Designing a minibinder for an HTH arsR-type domain-containing protein

The binder covers an exposed strand edge, with neighbouring helices and an acidic loop, on an HTH arsR-type domain-containing protein from the Microgenomates group.

Target: MLRQLFVSKVRVKLLKTYFANPDKPRYGRQLSRLLGEQINAIRRELDNLKTIGLLESEKRGNRIYFYLNKDFIHYEALLLLVLKTTGLGKAIIDNQSRLGKVKWVFFSKNFAQNLPGEEEEIDMFLVGEIIMPELSALVVQEEKSRGREINYSVMDEAEFRFRYSGKDPFLTRLLMLPRFTILGNEDHLLN

Starting binder: MDDDLTALLAEDDTDENGNPVRYVIFRTDDGRYIAEYASADGSGVNRAVSPRLEFALNFLERVR

Structure prediction before any mutation:
């Protein structure tokens, strides 16, 4: 999907790289080695992304480091686009029928940004009739890719509706946390 | 060669409205813990999965 939306192969690689670890600054030669692209192509695209305000730069010794500007007006929209087109988010979207009847999928803000959460934080919350072994298989692949363990919760739709209508403290607190909707229509939460 | 999973915790209880509920923790083959909270009143099932037993135990306390 990203390759069809963006003509530049280098730009797609940069978006995926930066949004996989949003807090990590990187320099041109490092990215050239990591991505297997010519240094001049990397520098051109870094400058393009800096010009629009997505990246900022800072000189550290003899290198110029580029890093994501989290105040960029489209930061969360681009993060969500990458989350839905790579990794676990893409895997869930592409395998919905294999997972059962998936109604909603949410990522915590920390999980979306590949940041450690609070000790008891739920990284991913699913609502639906979920075939747990199929979901577990997808989560295991993501754990290998990220190099961390993933805590997740699954609630069937009947339980969700019961708790939502009753203003259950657990669900109320969970839904007040910042999150990214990977799958599902949030307008239907009110219905 | 034993395929049976034995619950580490299994209890019958009642929710705050007096409806019967059951909560269970069991360990998967790959070393994860699944916590299940199930209501018999037709409200369904709520599950959490974690490699940490403490997470599974705390989840059950939070959803009760």
């Amino acid at each position: 999907m990203l390759r069809q939306l963006f003509v530049s192969k280098v730009r797609v690689k940069l978006l995926k790289t930066y949004f996989a670890n949003p807090d990590k600054p990187r320099y041109g030669r490092q990215l050239s080695r990591l991505l297997g692209e010519q240094i001049n192509a990397i520098r051109r695209e870094l400058d393009n992304l800096k010009t629009i305000g997505l990246l900022e730069s800072e000189k550290r010794g003899n290198r110029i480091y580029f890093y994501l500007n989290k105040d960029f007006i489209h930061y969360e929209a681009l993060l969500l686009l990458v989350l839905k087109t790579t990794g676990l988010g893409k895997a869930i979207i592409d395998n919905q029928s294999r997972l059962g009847k998936v109604k909603w999928v949410f990522f915590s803000k920390n999980f979306a940004q590949n940041l450690p959460g609070e000790e008891e934080e739920i990284d991913m919350f699913l609502v639906g009739e979920i075939i747990m072994p199929e979901l577990s298989a997808l989560v295991v692949q993501e754990e290998k890719s990220r190099g961390r363990e993933i805590n997740y919760s699954v609630m069937d739709e009947a339980e969700f509706r019961f708790r939502y209508s009753g203003k259950d403290p657990f669900l109320t607190r969970l839904l007040m946390l910042p999150r990214f909707t990977i799958l599902g229509n949030e307008d239907h939460l009110l219905n | 060669m034993d395929d049976d999973l034995t619950a580490l915790l299994a209890e019958d209880d009642t929710d705050e409205n007096g409806n019967p509920v059951r909560y269970v923790i069991f360990r998967t083959d790959d070393g994860r813990y699944i916590a299940e909270y199930a209501s018999a009143d037709g409200s369904g099932v709520n599950r959490a999965v974690s490699p940490r037993l403490e997470f599974a135990l705390n989840f059950l306390e939070r959803v009760r």

All structures and binding effects here are predicted, not measured. The binder has 64 residues, so residues numbered above 100 are the target's. Each mutant is made from and compared with the baseline, the best design so far.

Q: Loop residue N17 grazes F162. Is binding impaired by N to R at position 17?

A: No, predicted binding is preserved. The arginine finds no steady partner, and the baseline stays.

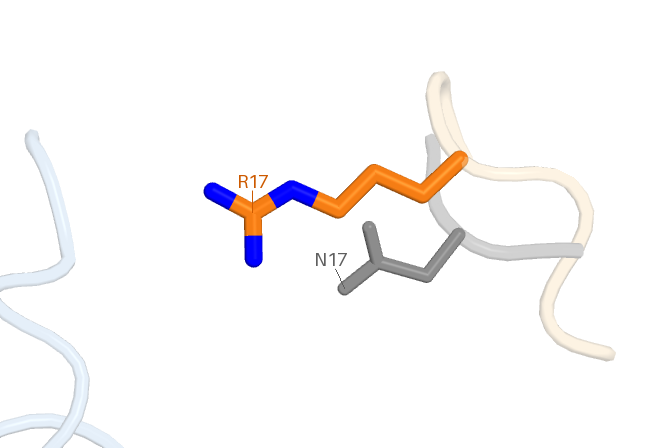
N to R at position 17, with no target residue near enough to draw; close-ups show old side chains gray, new ones orange and target residues blue. These views use one predicted model apiece and draw its polar contacts as dashes; the text follows the consensus of the predictions, so the two can differ.

Q: G44 and A48 make glancing contacts, S50 hydrogen-bonds to N151, and R62 contacts E120's backbone and F170. Do G to D at position 44, A to I at 48, S to G at 50 and R to Y at 62 raise, lower or preserve binding?

A: They lower predicted binding sharply. No reliable complex emerges, so contacts cannot explain why.

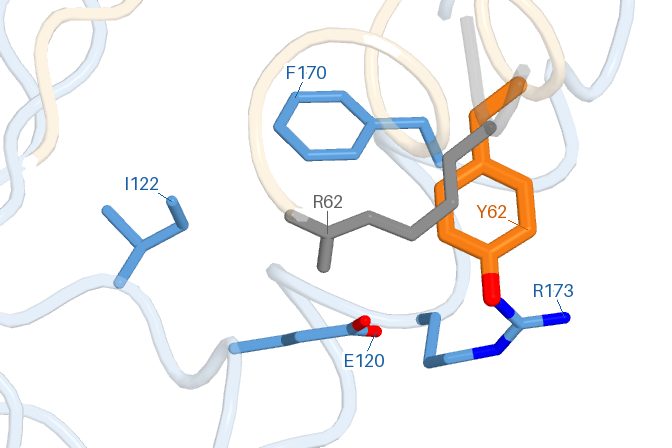
R to Y at position 62, with target E120, I122, F170 and R173.

Q: N46 hydrogen-bonds to S153, V49 pairs with Y152, R52 forms salt bridges with E119 and E120, and V63 touches F170. Suppose someone swaps N to Q at position 46, V to I at 49, R to L at 52 and V to I at 63. Is that an upgrade?

A: No, a large predicted downgrade. Both isoleucines keep the old contacts, but Q46 loses the hydrogen bond and L52 the salt bridges, which may explain the drop.

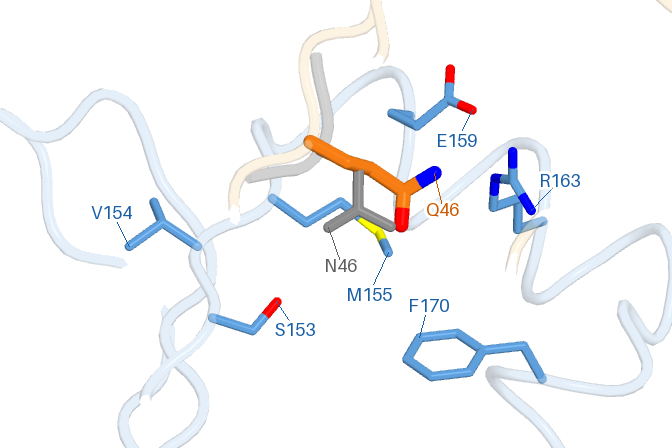
N to Q at position 46, with target S153, M155, E159 and R163.

Q: R32 pairs with E143, S43 grazes D156, S50 bonds to N151, and V63 touches F170. Is combining R to H at position 32, S to N at 43, S to H at 50 and V to D at 63 an upgrade or a downgrade?

A: A steep predicted downgrade. The binder cannot be placed with confidence, and no single substitution can be blamed.

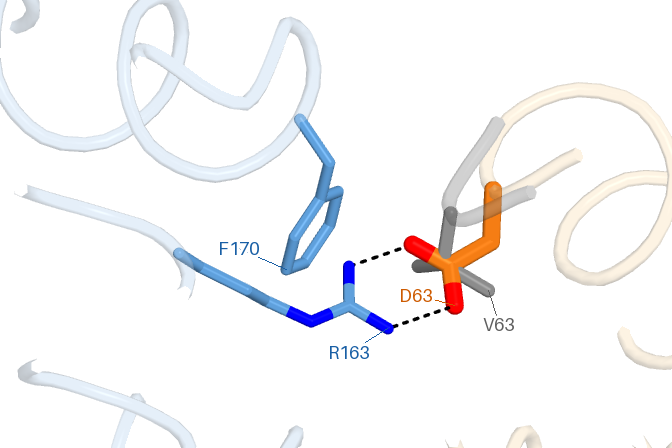
V to D at position 63, with target R163 and F170.

Q: G42 has no steady partner, V45's backbone bonds to D156, A48 grazes S153, and E54 grazes E120. How do G to D at position 42, V to A at 45, A to H at 48 and E to K at 54 change engagement?

A: They greatly weaken modelled engagement. H48 bonds to Y152 and S153, and K54 pairs with E119, but R47 and R52 lose bonds in the same places. The new contacts may displace better ones.

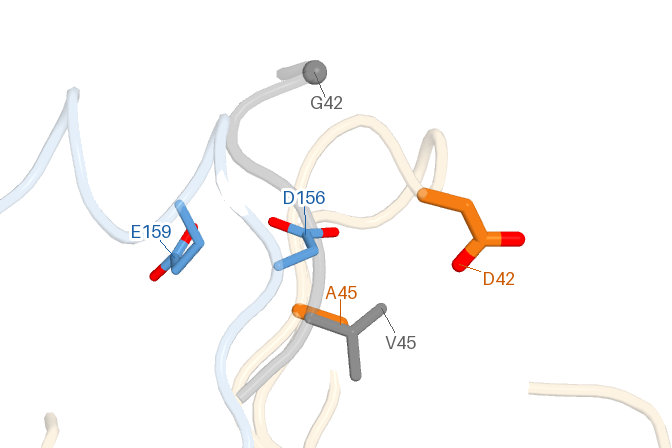
V to A at position 45 and G to D at 42, with target D156 and E159.

Q: S50 bonds to N151, P51 touches E149, and R62 and V63 rest on F170. Should I worry about S to N at position 50, P to H at 51, R to H at 62 and V to Q at 63?

A: Yes, binding is predicted to worsen greatly. N50 still bonds to N151 and H51 reaches E143, but packing on F170 fades and R52 loses bonds to the acidic loop, probably outweighing the gain.

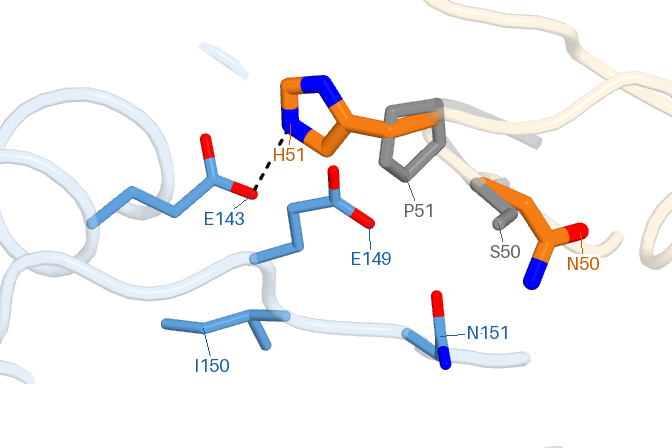
P to H at position 51 and S to N at 50, with target E143, E149 and N151.

Q: Loop residue S43 skims D156, A158 and E159. Is binding impaired by S to T at position 43?

A: No, it is predicted to hold. Threonine is similarly peripheral, and the baseline keeps serine.

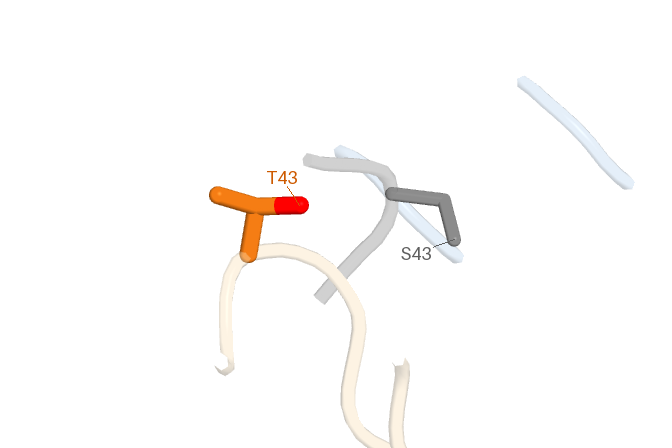
S to T at position 43, with no target residue near enough to draw.

Q: N46 bonds to S153, while S43, A48 and E54 only brush the target. What happens to binding with S to N at position 43, N to Q at 46, A to P at 48 and E to M at 54?

A: Predicted binding falls sharply, leaving no dependable pose. Proline lacks a backbone NH and may distort the binder's pairing strand, though its effect is not isolated.

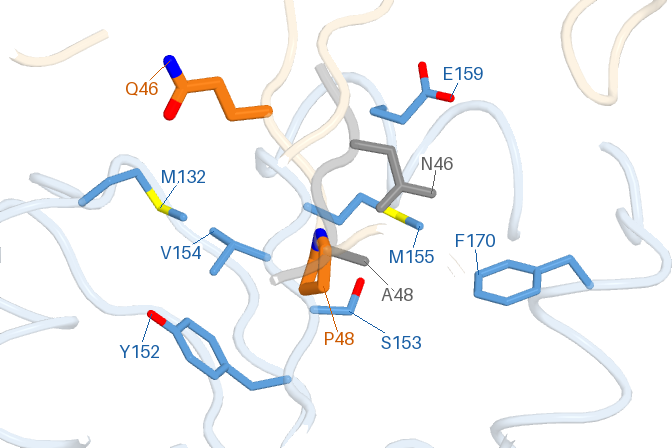
N to Q at position 46 and A to P at 48, overlaid on the baseline pose beside target Y152, S153 and M155.

Q: From the binder's helix, R62 hydrogen-bonds to E120's backbone and leans on F170. Would R to L at position 62 be an upgrade?

A: No, a predicted downgrade. Leucine only skims F170 and R173. Although F55 gains contact with I122, the lost bond and packing apparently go uncompensated.

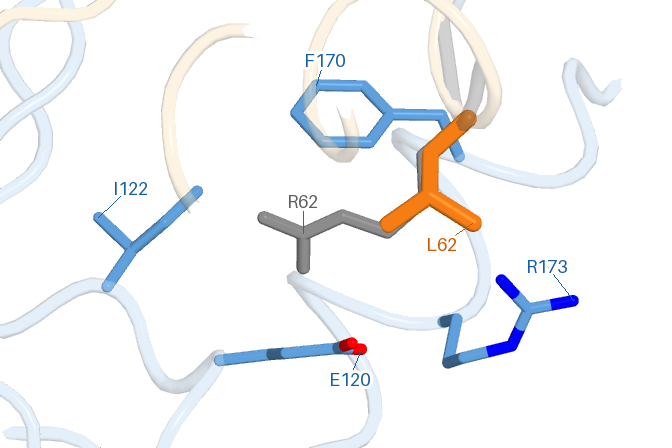
R to L at position 62, with target E120, I122, F170 and R173.

Q: D30 grazes S136, R32 pairs with E143, A48 grazes S153, and F55 lies against E120 and N151. Is combining D to L at position 30, R to K at 32, A to G at 48 and F to T at 55 an upgrade or a downgrade?

A: A predicted downgrade. L30 meets S136 and K32 keeps the salt bridge, but the smaller T55 loses N151, and R52 leaves the acidic loop for E149. Either loss could matter.

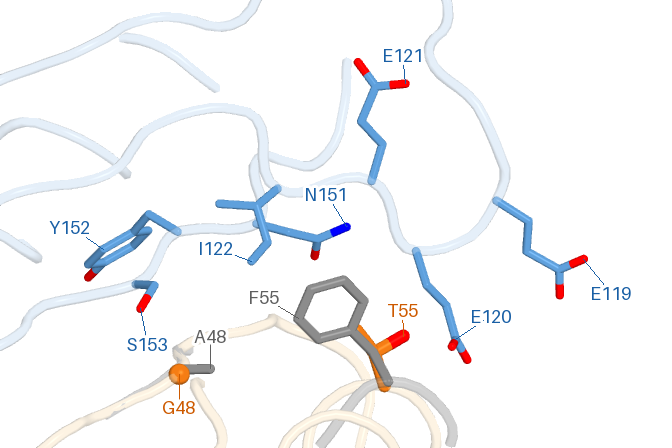
F to T at position 55 and A to G at 48, with target E120, N151 and S153.

Q: Loop residue P51 rests against E149. How does P to R at position 51 change engagement?

A: It strengthens predicted engagement. Arginine keeps that contact and adds a salt bridge to E143, so a long, positive side chain seems to suit this acidic patch. This mutant becomes the baseline.

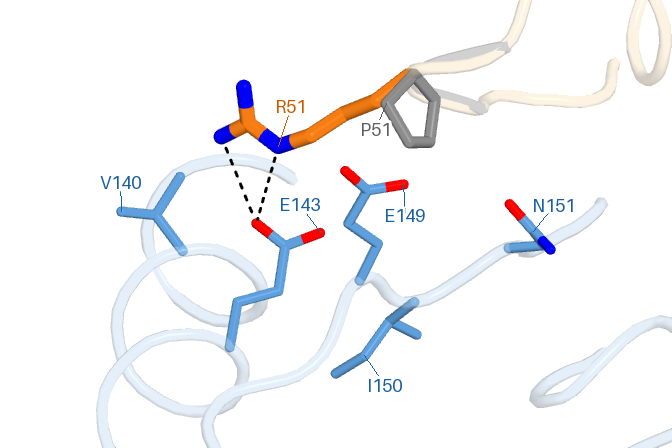
P to R at position 51, with target E143 and E149.

Q: N17 now lacks a steady partner, N46 contacts S153 and M155, R47 touches M132, and V63 touches F170. Might N to R at position 17, N to V at 46, R to I at 47 and V to I at 63 wreck binding?

A: No, they are predicted to enhance it, and all four carry forward. R17 meets F162, V46 touches M155 and E159, I47 and I63 keep their predecessors' contacts, and F59 gains I122 and S153. Branched, nonpolar residues favor strands and plausibly suit the methionines, but no substitution earns sole credit.

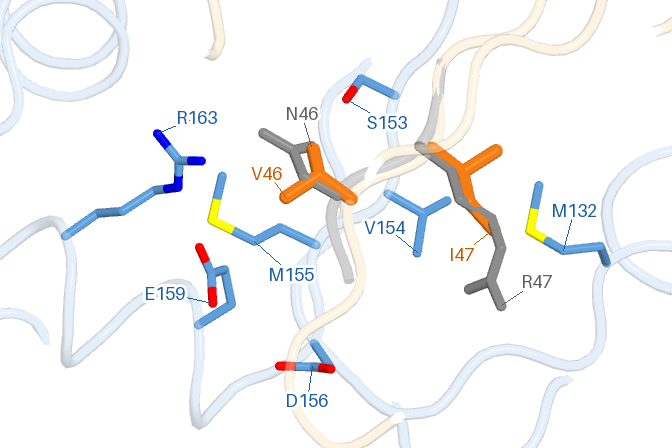
R to I at position 47 and N to V at 46, with target M132, M155 and E159.

Q: In this baseline R32 bonds to S136, V45 to D156 and R62 to E120, while A48 grazes S153. Is binding impaired by R to A at position 32, V to S at 45, A to L at 48 and R to E at 62?

A: No, predicted binding is about the same, and the baseline stays. S45 adds a bond to D156, L48 reaches I122, and E62 touches F170 and pairs with R173. These gains may offset contacts lost at positions 32, 52 and 59.

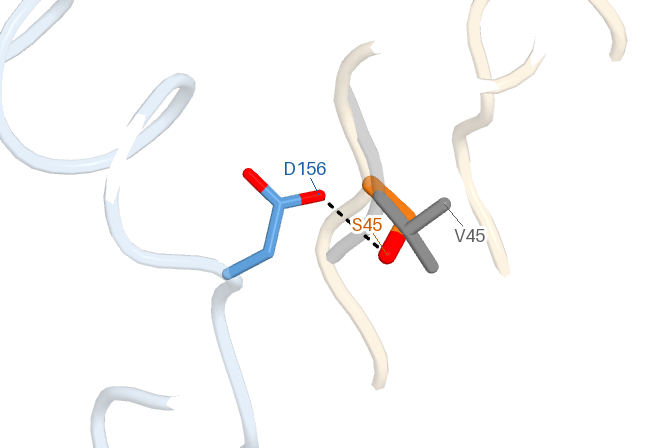
V to S at position 45, with target D156.

Q: V24 and A38 lack steady target contacts, G44 skims D156 and E159, and V45's backbone pairs with D156. Do V to L at position 24, A to V at 38, G to A at 44 and V to L at 45 raise, lower or preserve binding?

A: They raise predicted binding and join the baseline. L45 keeps the pairing and reaches E159. The other three make no steady target contact, so any contribution may come through the binder's fold.

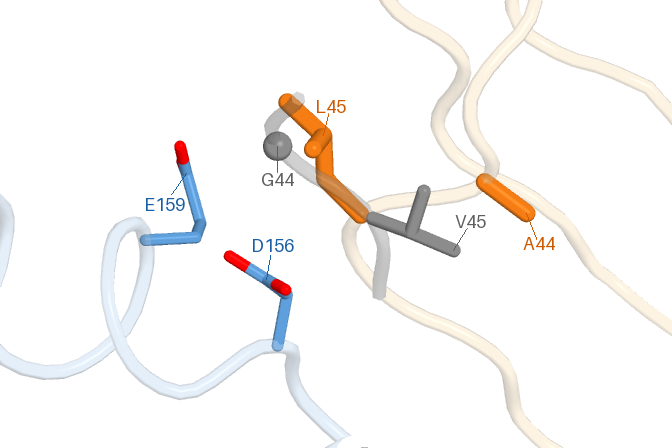
V to L at position 45 and G to A at 44, with target D156 and E159.

Q: R17 touches F162, R32 pairs with E143, Y37 grazes E159 and R163, and N58 bonds to E120. Suppose we swap R to K at positions 17 and 32, Y to S at 37 and N to T at 58. Is that an upgrade?

A: No, a large predicted downgrade. Both lysines keep their partners, but T58 loses the hydrogen bond. L45 also unpairs from D156 and V46 takes over M132 from I47, suggesting that the strand slips.

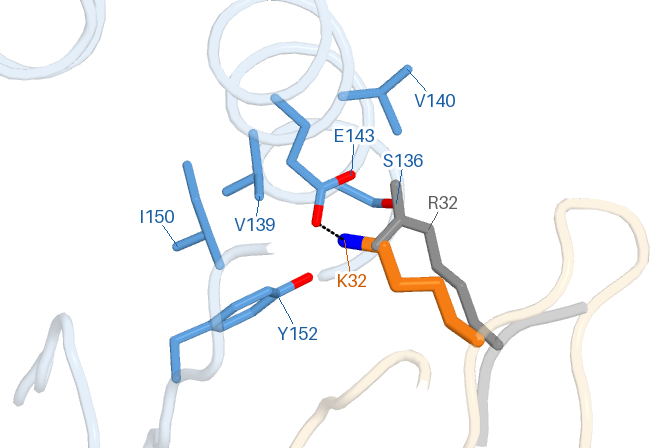
R to K at position 32, with target S136, V140 and E143.

Q: Y37 grazes E159, L45 rests against it, R51 pairs with E143, and R62 contacts E120 and F170. Is combining Y to W at position 37, L to E at 45, R to M at 51 and R to F at 62 an upgrade or a downgrade?

A: A predicted downgrade. W37 and R17 engage E159, but E45 puts a like charge beside it, M51 loses the salt bridge, and F62 shifts to R173. Repulsion and lost polar bonds are plausible causes.

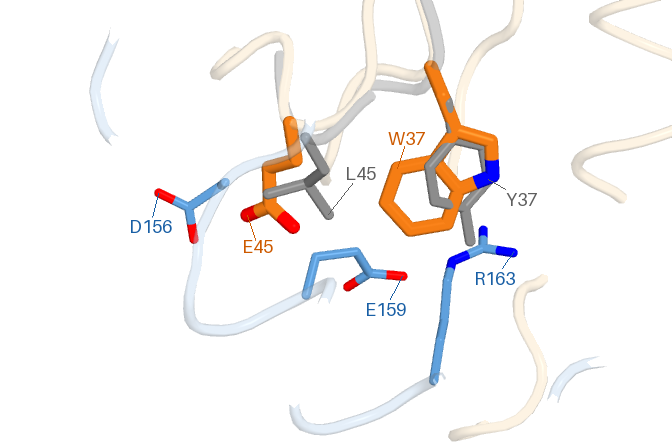
L to E at position 45 and Y to W at 37, with target D156, E159 and R163.

Q: L45 pairs with D156's backbone and touches E159. How does L to R at position 45 change engagement?

A: Modelled engagement is essentially unchanged, so leucine stays. Arginine keeps both contacts, and binder E16 meets F162. The positive charge forms no salt bridge, which may be why it adds little.

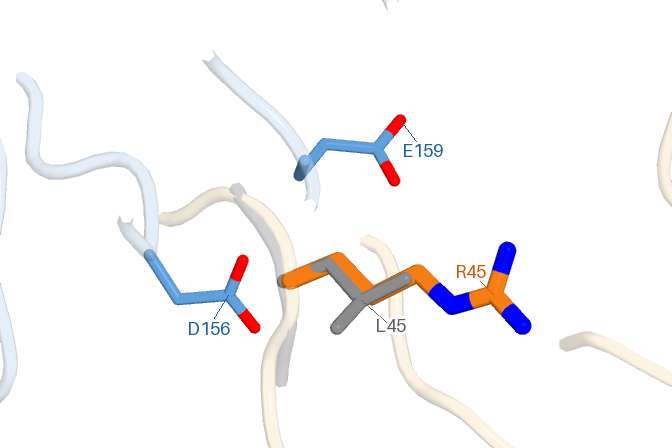
L to R at position 45, with target D156 and E159.

The best design combines R17, L24, V38, A44, L45, V46, I47, R51 and I63. It is predicted to bind far better than the start, with a confidently modelled interface.

Final binder: MDDDLTALLAEDDTDERGNPVRYLIFRTDDGRYIAEYVSADGSALVIAVSRRLEFALNFLERIR

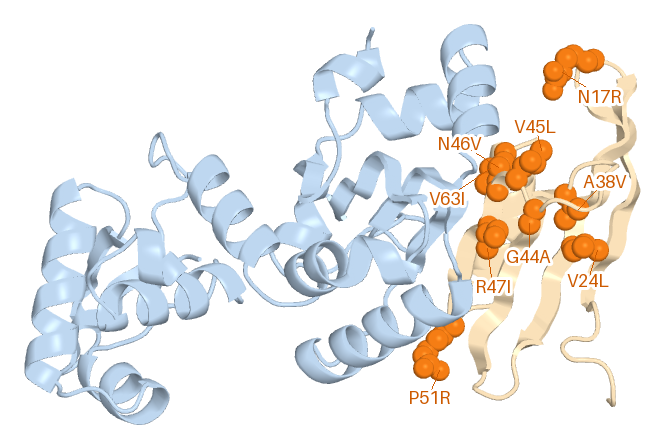
The final complex, with the target pale blue, the binder pale orange and side chains changed from the start as orange spheres.

The predictions favor a binder strand whose backbone at positions 45, 47 and 49 pairs with target D156, V154 and Y152. Branched, nonpolar side chains at 46 and 47 suit M155 and M132, while 45 accepts leucine or arginine. On the binder's helix, F55 lies against E120 and N151, and nonpolar F59 and I63 cover F170.

Around this core, they favor polar partners: S50 for N151, R52 and N58 for the acidic loop, and most clearly arginine at 51 for E143. Position 62 seems to need both packing and a polar bond, which arginine supplies and glutamate may too. They disfavor leucine there and, less certainly because the substitutions come in groups, proline in the pairing strand, negative charge at 45 and polar residues at 63.